Predicted effects of mutations in a minibinder against a Burkholderia acetyltransferase

The binder covers a surface of helices, strands and loops on a Burkholderia acetyltransferase, annotated as a ribosomal protein N-acetylase. This surface mixes arginines and histidines with aromatic side chains and exposed backbone. All structures and binding effects here are computed predictions, not experimental measurements.

Target sequence: MSTPSKIETARLTLRRWQPVDAGALSALHADPDVTAWLARGPMSVDEASDVIARFDAHFDAYGFGPWAVERRADGMLIGVCGLSREVRATHPMAPCVEIMWRQARHAWGHGYVAEAAAAALADGFERIGLGEILAWTADTNLRSQHVMQRLGMQRQPARDFDHPALPEGHALRRHVVYAARAAGLAGA

Starting 65-residue minibinder: MKKLTEEERIEISRLLGKLEPFGFSQSDAEIIPKLKDEELIKLAEMIAEEFFTEEDKKKLEEITK

The predicted pose of the binder on its target:
Amino acid sequence: MSTPSKIETARLTLRRWQPVDAGALSALHADPDVTAWLARGPMSVDEASDVIARFDAHFDAYGFGPWAVERRADGMLIGVCGLSREVRATHPMAPCVEIMWRQARHAWGHGYVAEAAAAALADGFERIGLGEILAWTADTNLRSQHVMQRLGMQRQPARDFDHPALPEGHALRRHVVYAARAAGLAGA
Amino acid sequence: MKKLTEEERIEISRLLGKLEPFGFSQSDAEIIPKLKDEELIKLAEMIAEEFFTEEDKKKLEEITK
Repeated sequence: MSTPSKIETARLTLRRWQPVDAGALSALHADPDVTAWLARGPMSVDEASDVIARFDAHFDAYGFGPWAVERRADGMLIGVCGLSREVRATHPMAPCVEIMWRQARHAWGHGYVAEAAAAALADGFERIGLGEILAWTADTNLRSQHVMQRLGMQRQPARDFDHPALPEGHALRRHVVYAARAAGLAGA
Repeated sequence: MKKLTEEERIEISRLLGKLEPFGFSQSDAEIIPKLKDEELIKLAEMIAEEFFTEEDKKKLEEITK
């Protein structure tokens, strides 16, 4: 029957999570620069185990999910990257598939996010058969937009939205949407 | 209107992060540290209505009362 899936790139392995990853995931979130990005405070090892279980549950439910990103040169877990379903009834983009990423600070500056995300996109189109994968962020978040642009994702101005939890005029309210589409569909 | 301690902000953020990847987007994670206390509470209440267990709803109520 099917084997556990993984994706190899030139420098990375995107793999399923394992219980032993909880310590490394907890350590990734202990860095205040990483947590300031992710908006979560320090994560205990027990909390990291729960997050890992939820990442695995996403794979069980949908056949895809957030991968553990391992650097091949030294076997170090450097982050999270993959696809997740947006299913909130109140979210302007629901239902859809979103790409997400998170990377440890010591691994920044090497293009690893774009390398991992490109592989996750290709897997979504080729193995899973998705037609479209989205990303969105506040219009002021130029760093995230640059990653989306480097991935070749296309701006979708007609789909931009205001974050439903934020009041009119809030600096973070306006969100911009990017899309990646299966190459055969985009070629039409 | 409650002003949250740093510990209370962390507790709310942890309750939200328990839902990852379900009911919680990359963009939510990126904006949370920049939210005022009342905005964080509103986000948590919107998501809690759909996705929190009764236990976690009670925890949120205790933090924010």

Each round mutates the best binder so far, called the template, and is compared with it.

Round 1 tests S13T+A29L+E39Y+E50L. Binder S13, A29 and E50 hydrogen-bond to the target backbone, the first two at A39 and the last at A89, while binder E39 bonds to target H170 and touches L166. Predicted binding is reduced, and the template stays. No reliable binding mode emerges. Leucine may crowd the close backbone pairing at position 29, but no mutation is isolated.

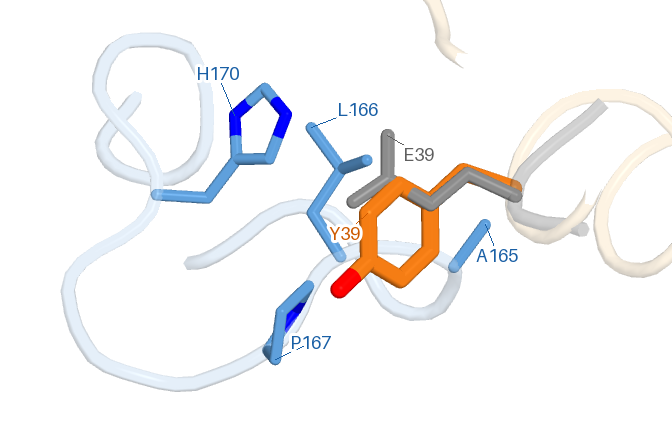
E39Y near target L166 and H170, with the old side chain gray, the new one orange and target residues blue. Here and below, any dashes link polar atoms that lie close in one sampled model; only those that persist from model to model count as bonds in the text.

Round 2 tests E30D+E50Q. Binder E30 hydrogen-bonds to target T137, N141 and S144, and E50 lies against target R88 and A89. Predicted binding is essentially unchanged, so neither is kept. The shorter D30 only grazes target N141, while Q50 bonds to the backbone of target V87 and A89. Either both changes are tolerated or they offset each other.

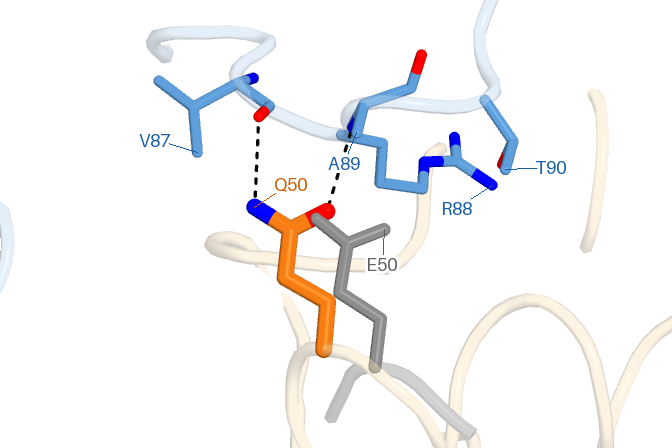
E50Q beside target V87, R88, A89 and T90.

Round 3 tests P21G, in a loop where the proline nestles against target R54, F55, H58 and P66. The variant is predicted to bind worse and is dropped. Glycine merely brushes target H58 and S84, and binder E20 loses its backbone bond to target R54. The proline ring probably both fills this site and stiffens the loop.

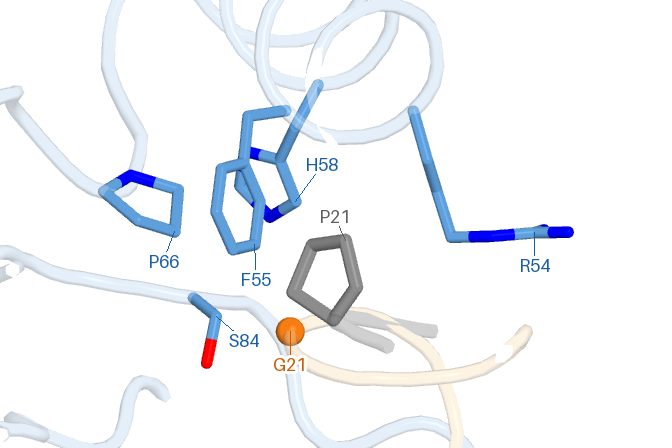
P21G among target R54, F55, H58, P66 and S84.

Round 4 tests P21S+K42Q, replacing the same proline and a lysine that rests on target A165. The pair is predicted to destabilize the complex and is discarded. S21 touches target F55 and H58 and forms a backbone bond to S84, while Q42 hardly reaches target A165. Binder E20 again loses its bond to target R54, suggesting that proline positions its neighbor, although K42Q may contribute.

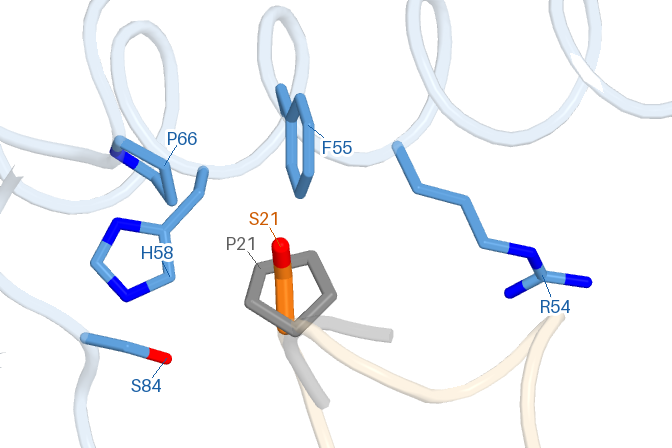
P21S among target R54, F55, H58, P66 and S84.

Round 5 tests S13G+R14K. Binder S13 bonds to the backbone of target A39, and R14 bonds to the backbone of target P42 and forms a salt bridge with E47. Predicted binding stays about level, and the template stands. Both hydrogen bonds disappear, but K14 preserves the salt bridge, so positive charge may be what matters here.

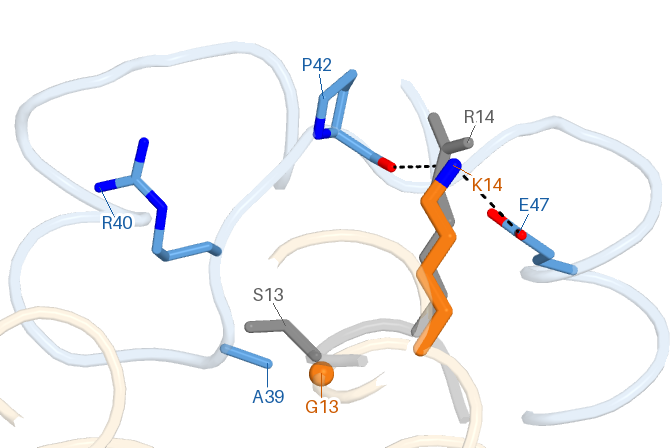
S13G and R14K near target A39, R40, P42 and E47.

Round 6 tests F22Y+M46W. Binder F22 contacts target A57 and H58, and M46, in the third helix, contacts target P164 and A165. Predicted binding is improved, and this variant becomes the template. Y22 lies against target H58 and Y62. W46 keeps the methionine's partners, adds target R88, H91 and H163, and hydrogen-bonds to T90. Its broad ring bridges two target loops, a plausible source of the gain, though the tyrosine may share the credit.

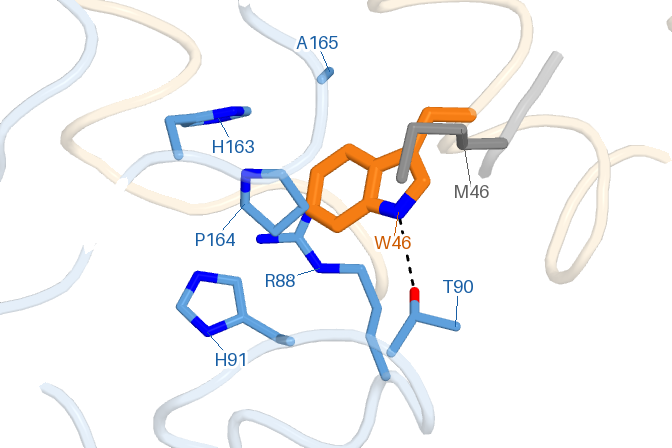
M46W amid target R88, T90, H91, H163, P164 and A165.

Round 7 tests P21Y+Y22F+D28E+I47E. Binder P21 and Y22 cover target R54, F55, H58 and Y62. D28 forms a salt bridge with target R88 and bonds to H163, while I47 skims R88. The variant is predicted to bind far worse and is set aside. It cannot be placed reliably on the target. Tyrosine may be too large for the proline site, or the longer E28 may misalign its bonds, but the causes are inseparable.

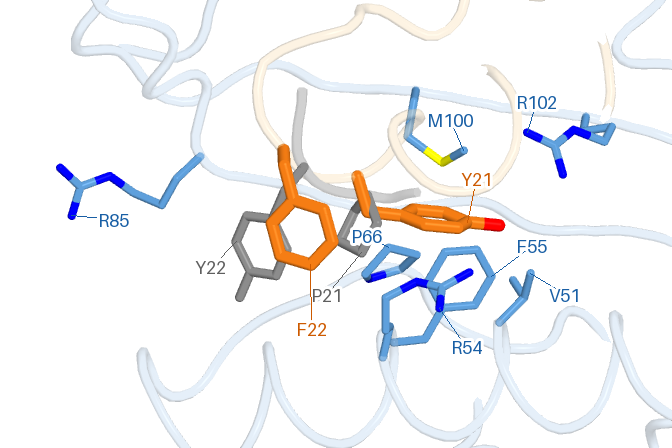
P21Y and Y22F, overlaid on the template's pose, near target R54, F55, P66 and R85.

Round 8 tests E6Q, at a first-helix position without lasting target contact. Predicted binding is effectively unchanged, and the mutation is not retained. Glutamine also finds no steady partner, which probably explains why the lost charge matters little.

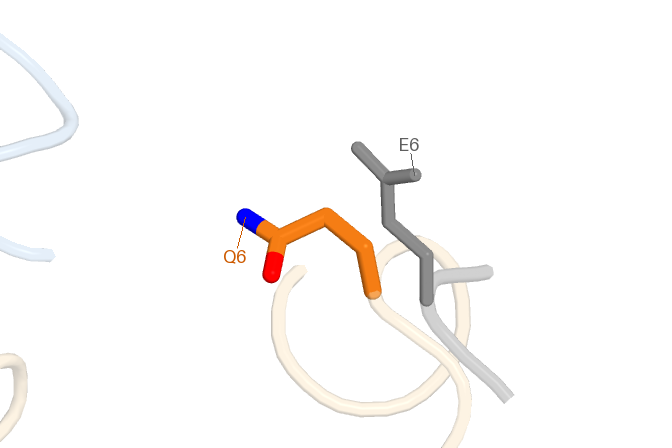
E6Q, with no target residue close enough to be drawn.

Round 9 tests L35A+K42S. Binder L35 lightly contacts target L166, H170 and L172, and K42 now only grazes target A165. Predicted binding is reduced, leaving the template in place. A35 has no steady target contact, while S42 bonds to the backbone of target A165. The leucine may support local hydrophobic packing, though replacing a helical lysine with serine could also carry a cost.

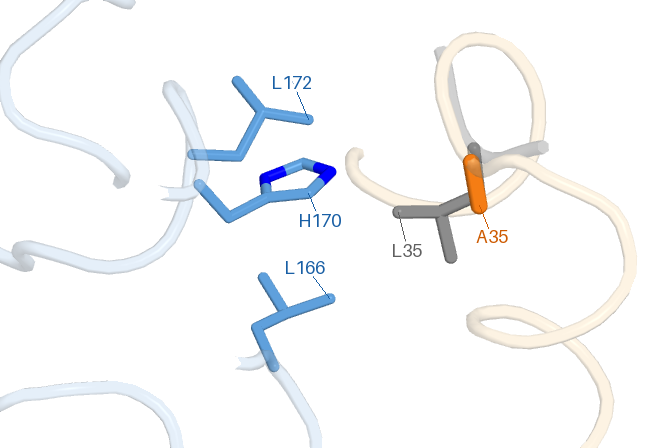
L35A near target L166, H170 and L172.

Round 10 tests S13E+R14Y+S27D+E30F. Binder S13 brushes target R40, R14 pairs with target E47, S27 bonds to target W136 and H175, and E30 bonds to target T137, N141 and S144. The set is predicted to destabilize the complex severely and is dropped. No dependable arrangement of the two chains results. Losing the charge at position 14 and forcing phenylalanine into a polar site are both plausible causes.

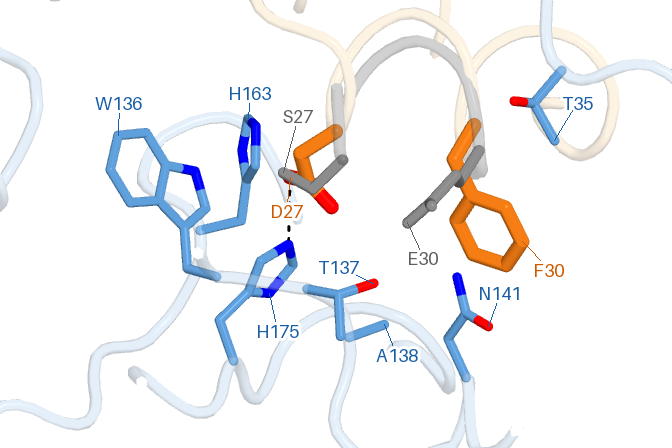
S27D and E30F near target W136, T137, N141 and H175.

Round 11 tests F51L, where the phenylalanine lies against target V87 and R88. The variant is predicted to bind about equally well and is not adopted. Leucine retains only target R88, while neighboring binder E50 gains bonds to target T90. An aromatic ring appears unnecessary here.

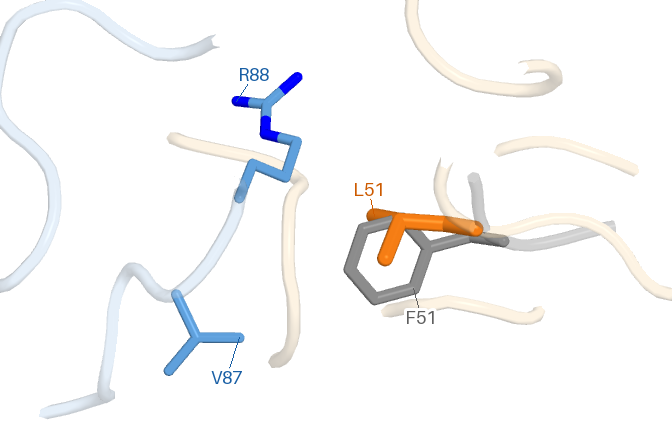
F51L beside target V87 and R88.

Round 12 tests F24L+L43F+E50D+F51L. Binder F24 skims target R40 and R88, L43 touches target A165, and E50 and F51 line target V87 to A89. Predicted binding is little changed, so the template remains. L24 brushes target A39, F43 adds target H163, D50 shifts to bond with target T90, and L51 keeps target R88. These positions seem to accept chemically similar replacements, although gains and losses could cancel.

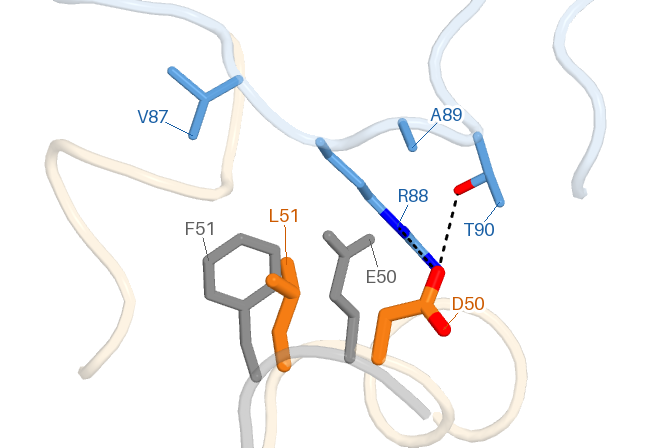
E50D and F51L along target V87, R88, A89 and T90.

Round 13 tests I47M, at a third-helix position that makes only glancing contact with target R88. The mutation is predicted to stabilize the complex and joins the template. Methionine touches target R88 just as lightly, so the contacts do not explain the gain. Its unbranched side chain may suit the helix better.

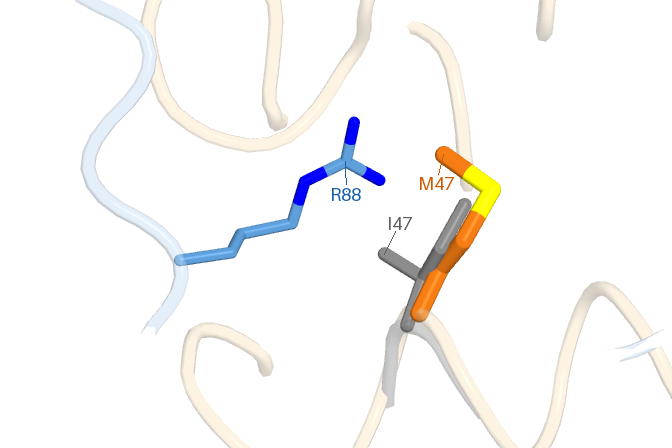
I47M beside target R88.

Round 14 tests S13I+K34Q+E49K+T64I. Binder S13 grazes target A39, K34 rests on target L172, and E49 and T64 have no steady target partners. The variant is predicted to bind better, and all four mutations carry forward. I13 lightly contacts target A39, R40 and G41, Q34 keeps target L172, and K49 and I64 still lack partners. Extra nonpolar surface at position 13 may help, but these small contact changes identify no clear cause.

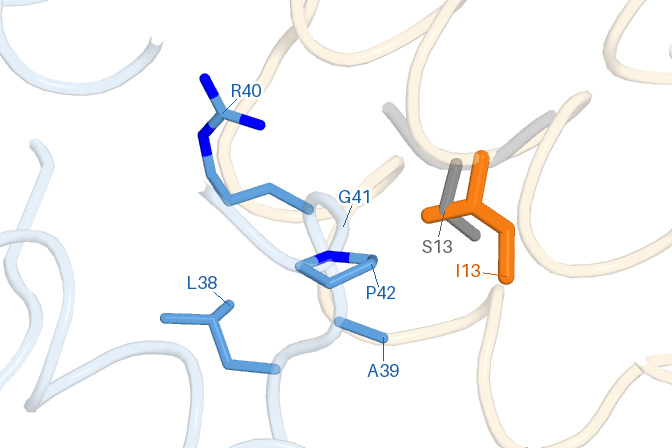
S13I beside the target loop from L38 to P42.

Round 15 tests I13A+Q26K. Binder I13 skims target A39 to G41, while Q26 touches target M100, bonds through its own backbone to E98, and bonds to the backbone of W101. Predicted binding is reduced, and the pair is discarded. A13 loses steady contact. K26 keeps target E98 and M100 and touches W101, but trades the W101 bond for one to S144. Enclosing a positive charge here may be costly, though the shortened side chain at position 13 could also be responsible.

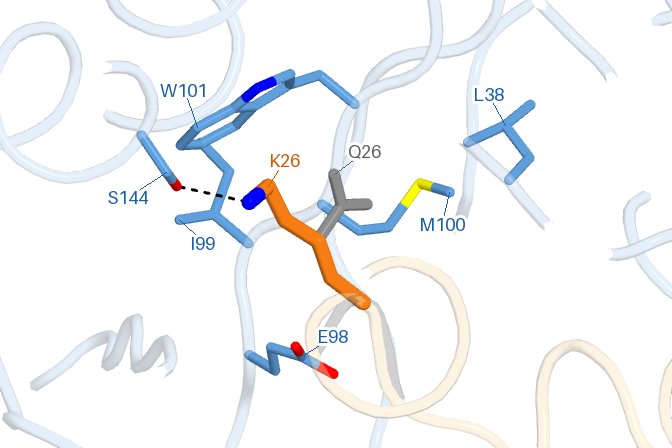
Q26K among target L38, E98, M100, W101 and S144.

The best design overall is the round 14 template, carrying S13I+F22Y+K34Q+M46W+I47M+E49K+T64I. It is predicted to bind far better than the starting design, with a confidently modelled interface.

Final sequence: MKKLTEEERIEIIRLLGKLEPYGFSQSDAEIIPQLKDEELIKLAEWMAKEFFTEEDKKKLEEIIK

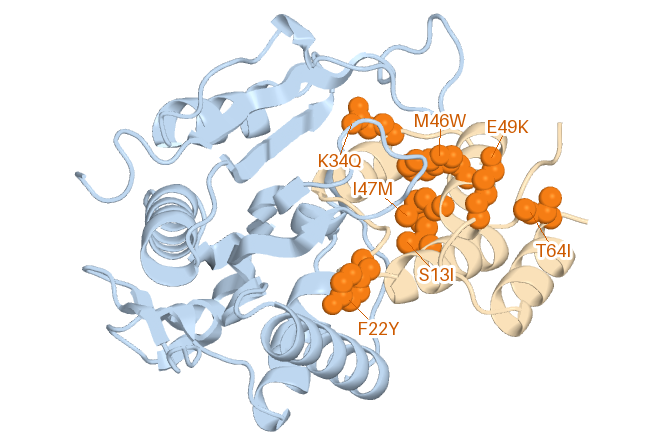
The final complex, with the target pale blue, the binder pale orange and side chains that differ from the start shown as orange spheres.

Against this target, the predictions favor a binder anchored by the loop after its first helix and by its second helix. Proline at binder position 21 has the most direct support, sitting against target R54, F55 and H58 beside E20, which pairs with target R40 and R102. The favored designs retain polar Q26 and S27, D28 facing target R88, a small A29 against target A39, and an acid at position 30, although none is tested alone. Arginine or lysine at position 14 complements target E47.

The predictions also favor aromatics at binder positions 22 and 46, with tyrosine against target H58 and Y62 and tryptophan between the loops bearing target R88 and H163. Methionine is preferred to isoleucine at position 47, while positions 6, 50 and 51 tolerate conservative changes. The predictions argue against replacing P21 and, less specifically, against combinations that enlarge positions 29 or 30, put lysine at 26, or shorten L35 and K42.